The target is a phosphohistidine phosphatase from Ekhidna.

Target sequence: MKSLYLIRHAKSSWSFDLDDHDRPLGKRGRKDVHKMGQHLLQNQPVPDILISSTASRALYTALHICDHWGLDEGRIKLDQGLYHAGASEILQIVQKAPECERLAIFGHNPGFTNVANAMANLDFDNVPTCGVVGINFNIRYWKDVKFGEGMLNFFYFPKGI

Starting minibinder: MNEDRVAFIRLPKRLSDITMKLAAFYPDEETGIISDKEEFEISGVLVDGEDGEKVVKREMPKITIFVNLDDGTVFFSRKKKRR

In silico complex, binder last:
Amino acid sequence: MKSLYLIRHAKSSWSFDLDDHDRPLGKRGRKDVHKMGQHLLQNQPVPDILISSTASRALYTALHICDHWGLDEGRIKLDQGLYHAGASEILQIVQKAPECERLAIFGHNPGFTNVANAMANLDFDNVPTCGVVGINFNIRYWKDVKFGEGMLNFFYFPKGI
Amino acid sequence: MNEDRVAFIRLPKRLSDITMKLAAFYPDEETGIISDKEEFEISGVLVDGEDGEKVVKREMPKITIFVNLDDGTVFFSRKKKRR
């Protein structure tokens, strides 16, 4: 009934000597995000709402994929709590999400690998940069999302598509 | 342009023709939802980017804007406050 896309930011760059929060996507990351945006559009439904970490690399990953989905920037909600959030904080953010059927959230490891594993009883070693985990929940409201009750729908990453 | 509130900057989807115009987007302060935008013009200093990419760097009072001329991507960094 509810669908969640967990999206780890694409590869970032250290080339500009910026603070971690502001590091931009690197050249590989920009290539990967376009490839992933095309793949998601071709193979999975477009989400209703995007929630992103405020960090540059996460937000610009969201923005680029949002372009592929044909969504207005007003579909993006910023949440600083996703910046290096752990699994419990990520769950709480999903529980407080605006009403929608399909939610995409953009953030960072290790929290995103850990929350994917916790939600759907998985044992992933790593969600790579620009990796996308799709999880379905048989629930009516986001507030009812719980660890262990998700069902893995898909797992995409740049080298596997 | 409101440097304190801006969340991201990008090229507008319908570009004006004569100069480089960018769009600054702002979140609603209560909800975090991107709810407003503003177009502005930019010039700056050419610097080297990743792998020989050409980047224009524009320093403003609270942020520094970077425009990658090779692929049109734009990003910024916030300046730190003095101690």
């Amino acid at each position: 009934m509810k669908s969640l896309y967990l999206i780890r930011h694409a590869k970032s760059s250290w080339s500009f000597d910026l603070d971690d929060h502001d590091r931009p996507l690197g050249k590989r990351g920009r290539k990967d995000v376009h490839k992933m945006g095309q793949h998601l559009l071709q193979n999975q439904p477009v989400p209703d709402i995007l929630i992103s970490s405020t960090a540059s690399r996460a937000l610009y990953t969201a923005l680029h994929i949002c372009d592929h989905w044909g969504l207005d920037e007003g579909r993006i909600k910023l949440d600083q709590g996703l910046y290096h959030a752990g699994a419990s904080e990520i769950l709480q953010i999903v529980q407080k999400a605006p009403e929608c059927e399909r939610l995409a959230i953009f953030g960072h490891n290790p929290g995103f690998t850990n929350v994917a594993n916790a939600m759907a009883n998985l044992d992933f070693d790593n969600v790579p940069t620009c990796g996308v985990v799709g999880i379905n929940f048989n629930i009516r409201y986001w507030k009812d999302v719980k660890f262990g009750e998700g069902m893995l729908n898909f797992f995409y990453f740049p080298k596997g598509i | 342009m409101n440097e304190d509130r801006v969340a991201f900057i990008r090229l507008p989807k319908r570009l004006s023709d004569i100069t480089m115009k960018l769009a600054a987007f702002y979140p609603d302060e209560e909800t975090g939802i991107i709810s407003d935008k503003e177009e502005f013009e930019i010039s700056g200093v050419l610097v080297d980017g990743e792998d020989g990419e050409k980047v224009v760097k524009r320093e403003m009072p609270k942020i520094t804007i970077f425009v990658n001329l090779d692929d049109g991507t734009v990003f910024f960094s916030r300046k730190k406050k003095r101690r």

Structures and outcomes here are all computed, so a prediction, not an assay, decides how each mutant fares.

The R10K, E50W and R78K substitutions together are predicted to reduce affinity for the target sharply. In the starting design, binder R10 forms salt bridges with target D67 and E73. Binder E50 lies against target G26 and hydrogen bonds to the backbone of target K27, while binder R78 uses its own backbone to bond to target D22. The mutant has no reliable placement on the target. Lysine keeps the charge of arginine but is shorter and lacks its forked head, and tryptophan puts a bulky ring where a carboxylate was. Either change could matter, but the effects cannot be separated.

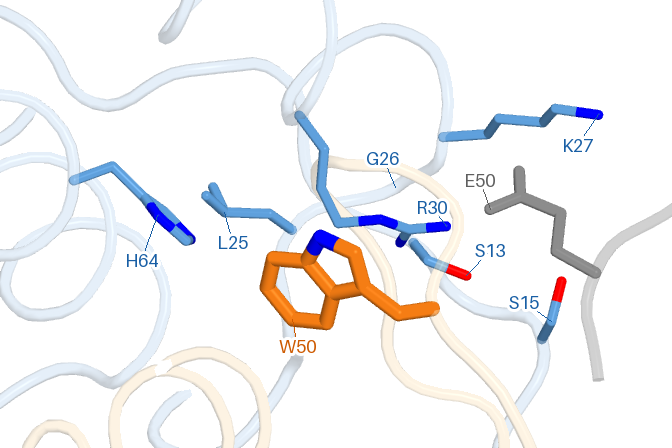
E50W is laid onto the earlier design's pose near target G26, K27 and R30, with the old side chain gray, the new one orange and target residues blue. Throughout, dashed lines are the polar contacts of just the one model drawn; the discussion ignores those that don't recur across predictions.

Carrying P27A, the binder is predicted to bind much like the best design so far, still the starting sequence. Binder P27, in strand 2, rests against target L78, and alanine does the same. Elsewhere, the backbone hydrogen bond from binder V74 to target Y60 drops out. A small nonpolar side chain seems sufficient at position 27, but the mutation is not kept.

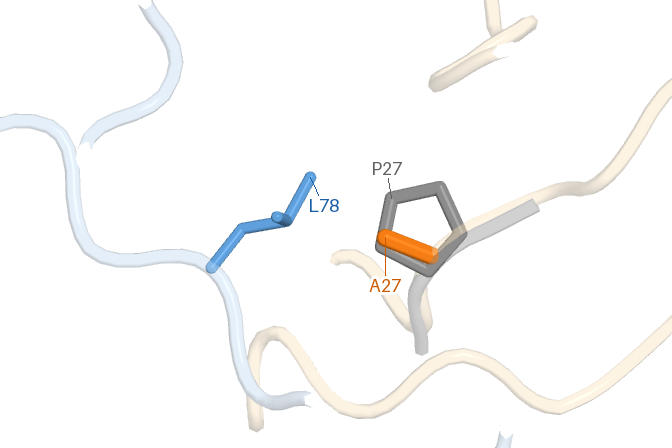
P27A is shown beside target L78.

When V56I is modeled, the complex is essentially unaffected. Binder position 56, in strand 5, makes no lasting contact with the target as either valine or isoleucine, which fits the neutral result. Binder E50 picks up packing against target K27 without evident benefit, and the starting design stays.

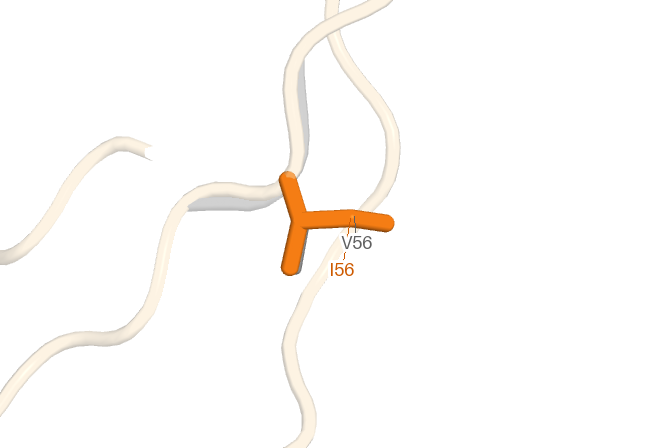
V56I is shown, with no target residue close enough to draw.

The F66L substitution lowers predicted affinity. Binder F66, in strand 6, sits against F16 and L18 in a target loop, and with leucine the binding arrangement becomes uncertain. Leucine is also hydrophobic, so the size and flat face of the aromatic ring are probably what suit this patch. F66 is retained.

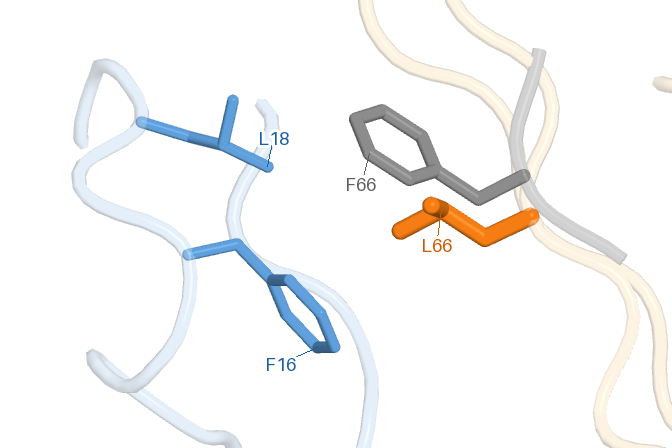
F66L is shown with target F16 and L18.

Carrying D48E, E50L and E53A, the binder is expected to bind worse than the best design so far. Binder D48 only grazes target F16, but E50 bonds to the backbone of target K27, and binder E53 pairs with target R30. The mutant's position on the target is unresolved. Leucine and alanine cannot supply those polar interactions, so removing acids beside a basic stretch of the target is a plausible cause. None of the mutations is kept.

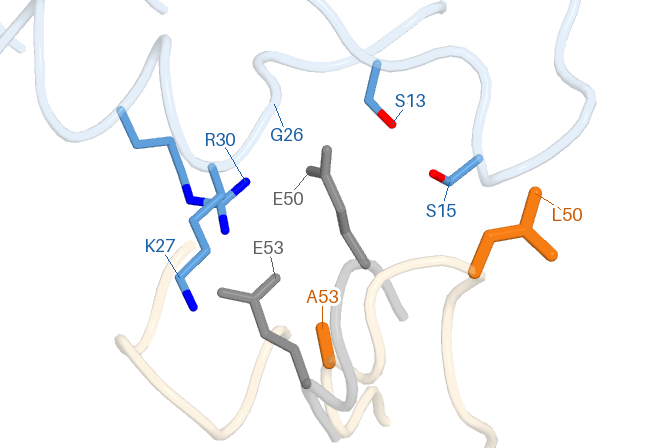
E50L and E53A are laid onto the earlier design's pose near target G26, K27 and R30.

When I18D, P27A and D70K are modeled together, the complex is greatly stabilized. Binder A27 touches target L78 as proline did, and binder loop position 18 has no persistent target contact before or after. Binder D70 had none either, while K70 comes near target K27, a pairing of like charges that would normally be unfavorable. Binder E50 gains packing with that same lysine, and binder F75 loses it with target Y60. These contacts do not explain the gain. P27A alone was neutral, which suggests a role for one or both loop mutations, perhaps through the binder's own conformation. All three are carried forward in the new best design so far.

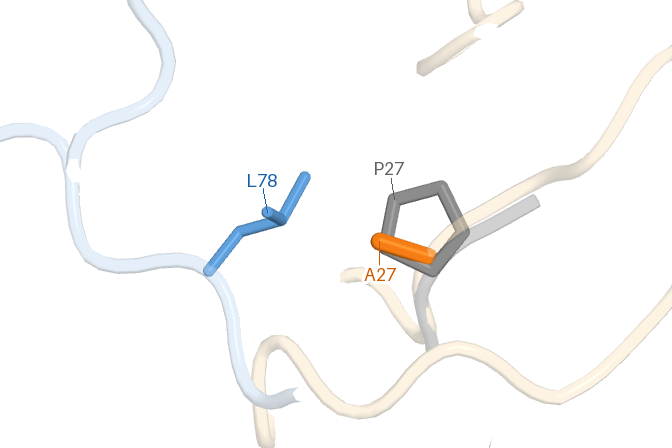
P27A, one of this mutant's three mutations, is shown next to target L78.

The V74L substitution is predicted to reduce affinity. The backbone of binder V74, in strand 7, hydrogen bonds to target Y60, whereas L74 only brushes that tyrosine. A side chain can influence a backbone bond: beta-branched valine favors an extended strand, and the longer leucine may shift the local geometry. Valine stays.

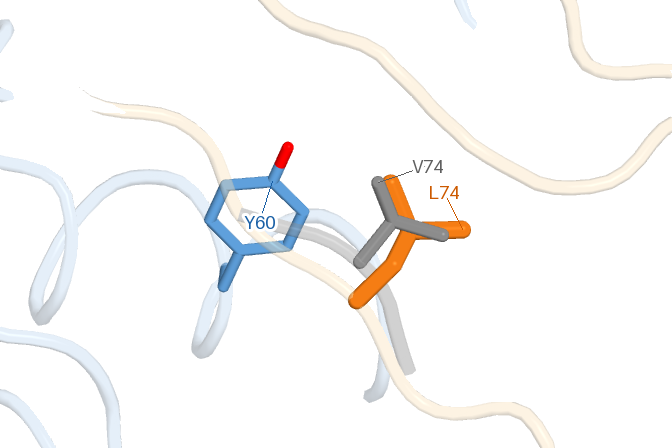
V74L is shown beside target Y60.

Carrying R58E, the binder is predicted to bind better than the best design so far. Neither arginine nor glutamate at this strand 5 position of the binder holds a contact with the target, and binder E50 actually loses its packing against target G26 and K27. The contacts offer no explanation, though the charge reversal might act through longer-range electrostatics or the binder's fold. R58E is carried forward.

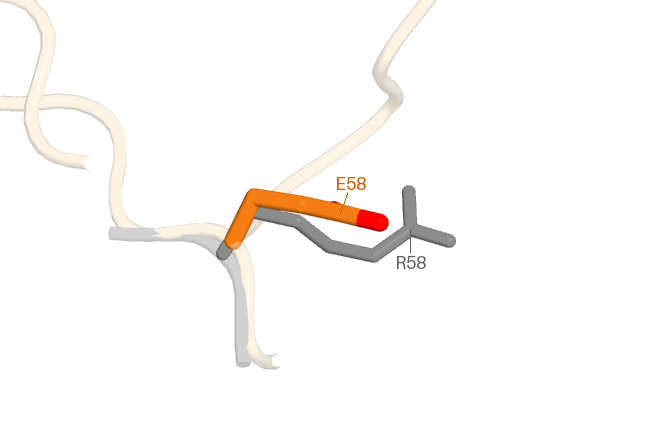
R58E is shown, with no target residue near enough to appear.

When F8L, E50I and K80F are modeled, the complex is strongly destabilized. Binder F8, in strand 1, nestles among target L59, Y60, L63 and E73. Binder E50 still bonds to the backbone of target K27, and binder K80 lightly touches target D17 and D19. No dependable arrangement emerges for the mutant. It shrinks a well-packed ring, removes a hydrogen bond acceptor and puts a hydrophobic group beside acids, any of which could contribute. The mutant is dropped.

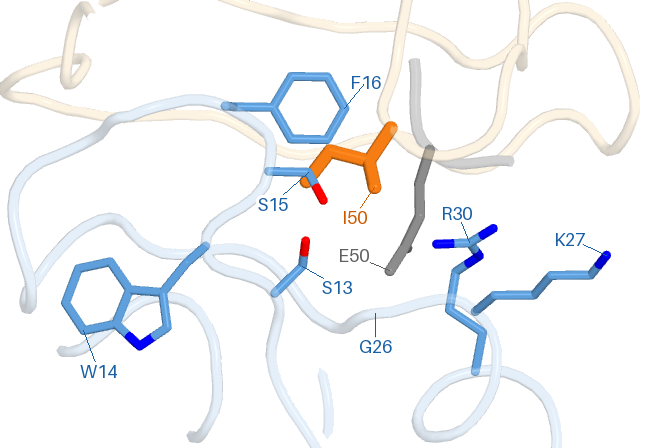
E50I is laid onto the earlier design's pose near target S15, G26, K27 and R30.

The R10P, F66L and V74M substitutions together cause a large drop in predicted affinity. Binder R10 was lying against target L63 and pairing with D67 and E73, binder F66 covered target F16 and L18, and binder V74 bonded to target Y60. How the mutant would dock is unclear. F66L was already unfavorable alone, and proline both removes the charge at position 10 and fits poorly within a strand. Methionine's share is unknown, and nothing is kept.

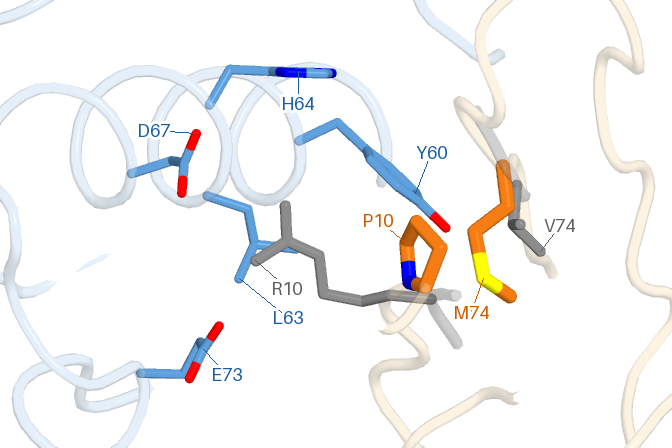
R10P and V74M are shown with target Y60, L63, D67 and E73.

Carrying I9Q, I34V and R78V, the binder is expected to bind far worse than the best design so far. Binder I9 and R78 make backbone hydrogen bonds to target Y60 and D22, respectively. Binder I34, in a loop, fits against target E73, I76 and L78 and pairs its backbone with that of I76. The mutant has no well-defined binding mode. Valine may fill the space at position 34 less well, and the other changes may disturb their strands, but no single cause can be assigned. The mutant is set aside.

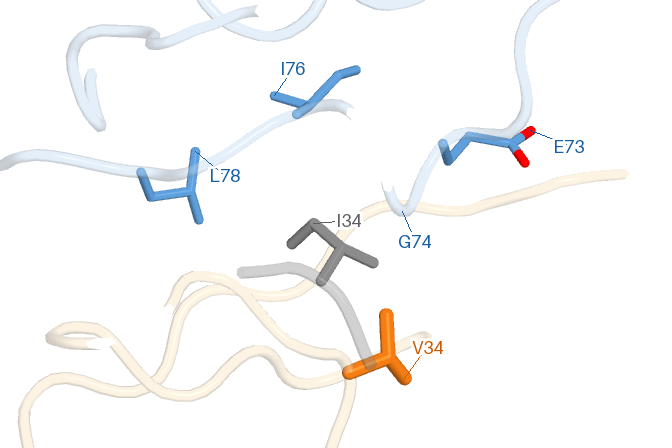
I34V is shown among target E73, G74, I76 and L78.

When F25R, V55W and T73Q are modeled, the complex is greatly destabilized. The original binder residues all make packing contacts: F25 with target E73, V55 with target F16 and T73 with target R30. The mutant cannot be placed with confidence. Arginine might seem a good partner for E73, but any such attraction fails to rescue a combination that may also crowd the interface with tryptophan and glutamine. These mutations are discarded.

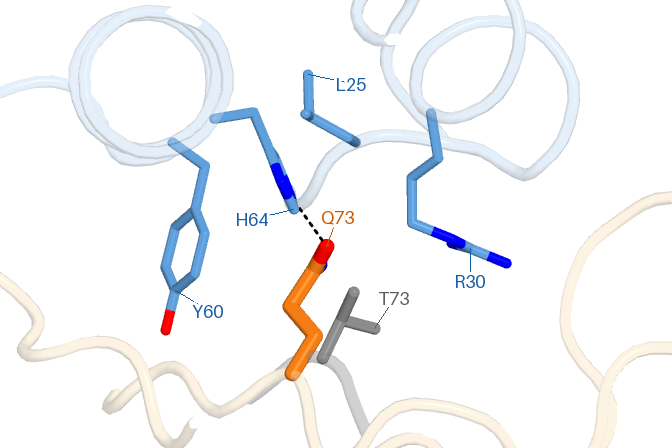
T73Q is shown near target L25, R30, Y60 and H64.

The F8Q, A27P and T73Q substitutions markedly reduce predicted affinity. Binder F8 had been set against target L59, Y60, L63 and E73, binder A27 against target L78, and binder T73 against target R30. The mutant's orientation is uncertain. Proline and alanine performed alike at position 27 earlier, so suspicion falls more on the glutamines, particularly a polar amide facing the largely hydrophobic site of F8. The best design so far is unchanged.

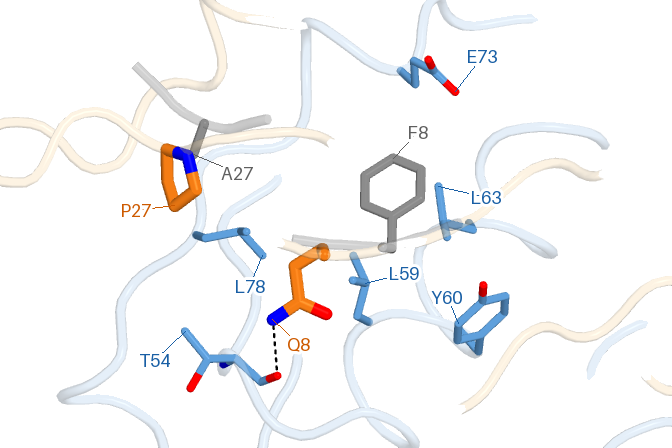
F8Q and A27P are shown with target L59, Y60, L63, E73 and L78.

Carrying F8L, D71W and S77F, the binder is predicted to bind much worse than the best design so far. Besides the packing of F8, this mutant alters the salt bridge from binder D71 to target R30 and the close fit of binder S77 against target L18 and D22. No convincing complex results. Tryptophan cannot form that salt bridge, and phenylalanine may be too large for the serine's space. The mutant is not kept, and the cost of F8L alone remains unknown.

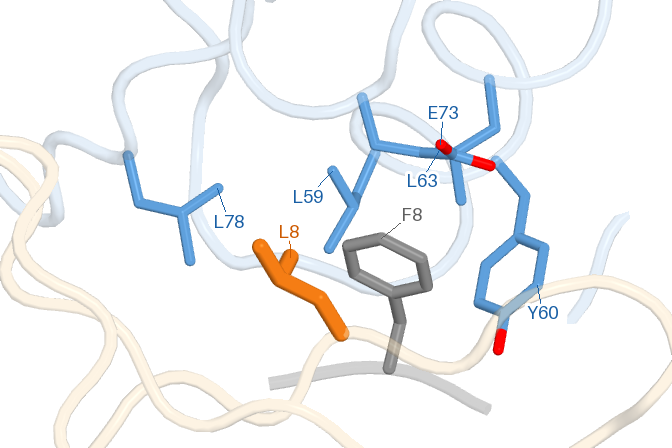
F8L is laid onto the earlier design's pose among target L59, Y60, L63 and E73.

When I9L, P12I and A23M are modeled, the complex is stabilized. Binder L9 keeps the backbone hydrogen bond to target Y60, while binder positions 12 and 23 have no sustained target contact before or after. Binder E50 regains packing with target G26, binder D51 gains it with target K27, and binder K70 is no longer close to that lysine. Binder R10 and T73 lose their packing with target L63 and R30, respectively. Replacing a proline in strand 1 might steady the fold, but no mutation can be credited individually. All three join the best design so far.

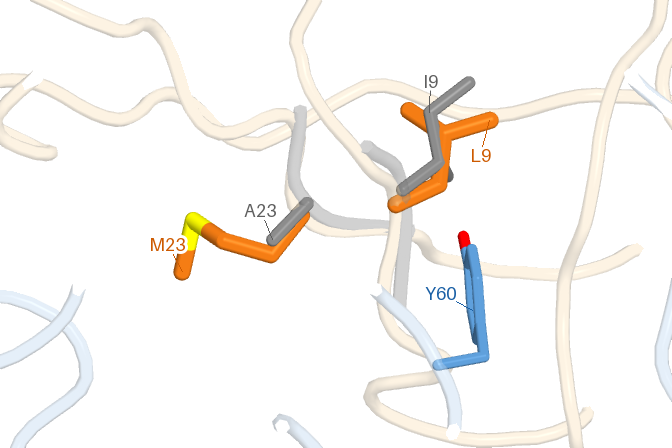
I9L and A23M are shown with target Y60.

The I34N, D71E and F75A substitutions are predicted to reduce affinity severely. Binder I34 had nestled against target E73, I76 and L78, binder D71 paired with target R30, and binder F75, in strand 7, covered target F16, L18 and P24. The mutant lacks a trustworthy position on the target. D71E preserves the charge, so the loss of hydrophobic bulk at 34 and 75 is the likelier explanation. None is carried forward.

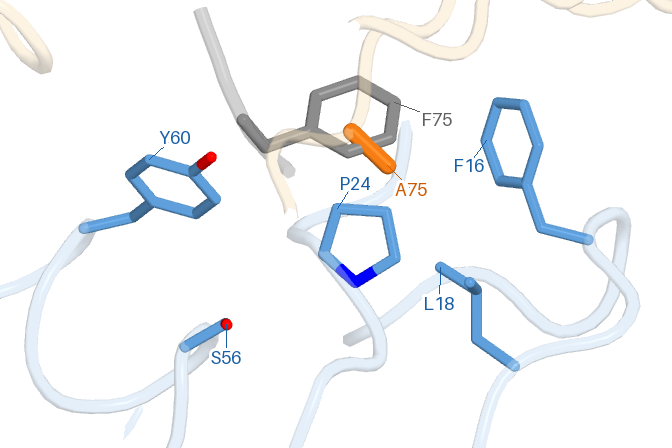
F75A is shown near target F16, L18, P24 and Y60.

Carrying R10H, N68D and F75V, the binder is expected to bind far worse than the best design so far. Binder N68 only skimmed target R30, and D68 now forms a salt bridge with it. However, the shorter, mostly uncharged H10 loses arginine's links to target D67 and E73. Binder V75 touches target P24 and Y60 but no longer reaches F16 and L18, and binder E50 and D51 lose their contacts around target G26 and K27. The new salt bridge apparently cannot offset these losses, and the mutant is dropped.

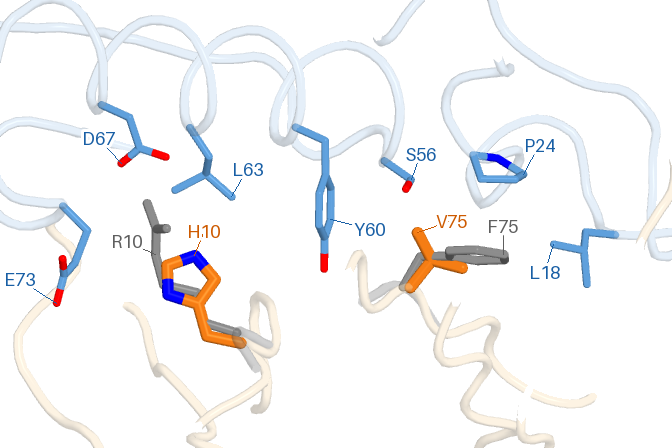
F75V and R10H are shown with target L18, P24, Y60, D67 and E73.

The best design overall carries I9L, P12I, I18D, A23M, P27A, R58E and D70K. It has a confidently modeled interface and is predicted to bind far better than the starting design.

Final sequence: MNEDRVAFLRLIKRLSDDTMKLMAFYADEETGIISDKEEFEISGVLVDGEDGEKVVKEEMPKITIFVNLKDGTVFFSRKKKRR

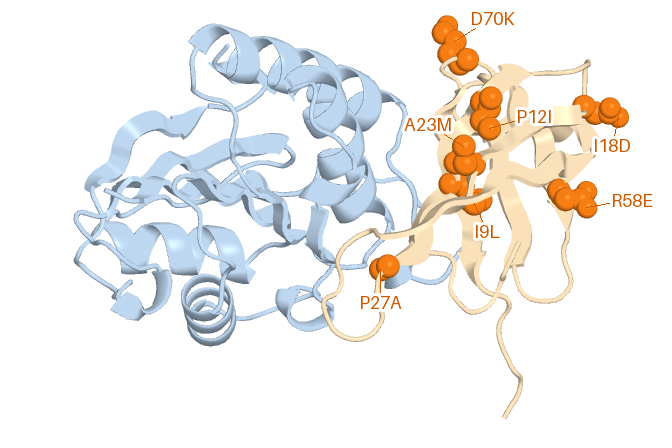
The final complex is shown with the target pale blue, the binder pale orange and the side chains that differ from the start as orange spheres.

Against this target, the predictions favor aromatic rings at binder positions 66 and 75 over the target's F16 and L18 patch, and at position 8 against target L59, Y60 and L63. They favor isoleucine at binder 34 beside target I76 and L78, and valine at 74, whose backbone bonds to target Y60. Proline or alanine serves at 27, and a small residue appears to suit 77. The favored charges complement the target: arginine at binder 10 for target D67 and E73, and acids at binder 50, 53 and 71 for the region around target K27 and R30. Only the preferences at 66 and 74 and the tolerance at 27 rest on single mutations; the others are inferred from contacts and combined changes.

The predictions argue against shrinking the hydrophobic anchors, removing the paired charges or forcing large rings into close-fitting sites. The improved mutants preserve the main contacts and mostly alter residues with no lasting target contact, so such positions are worth exploring once the interface is in place.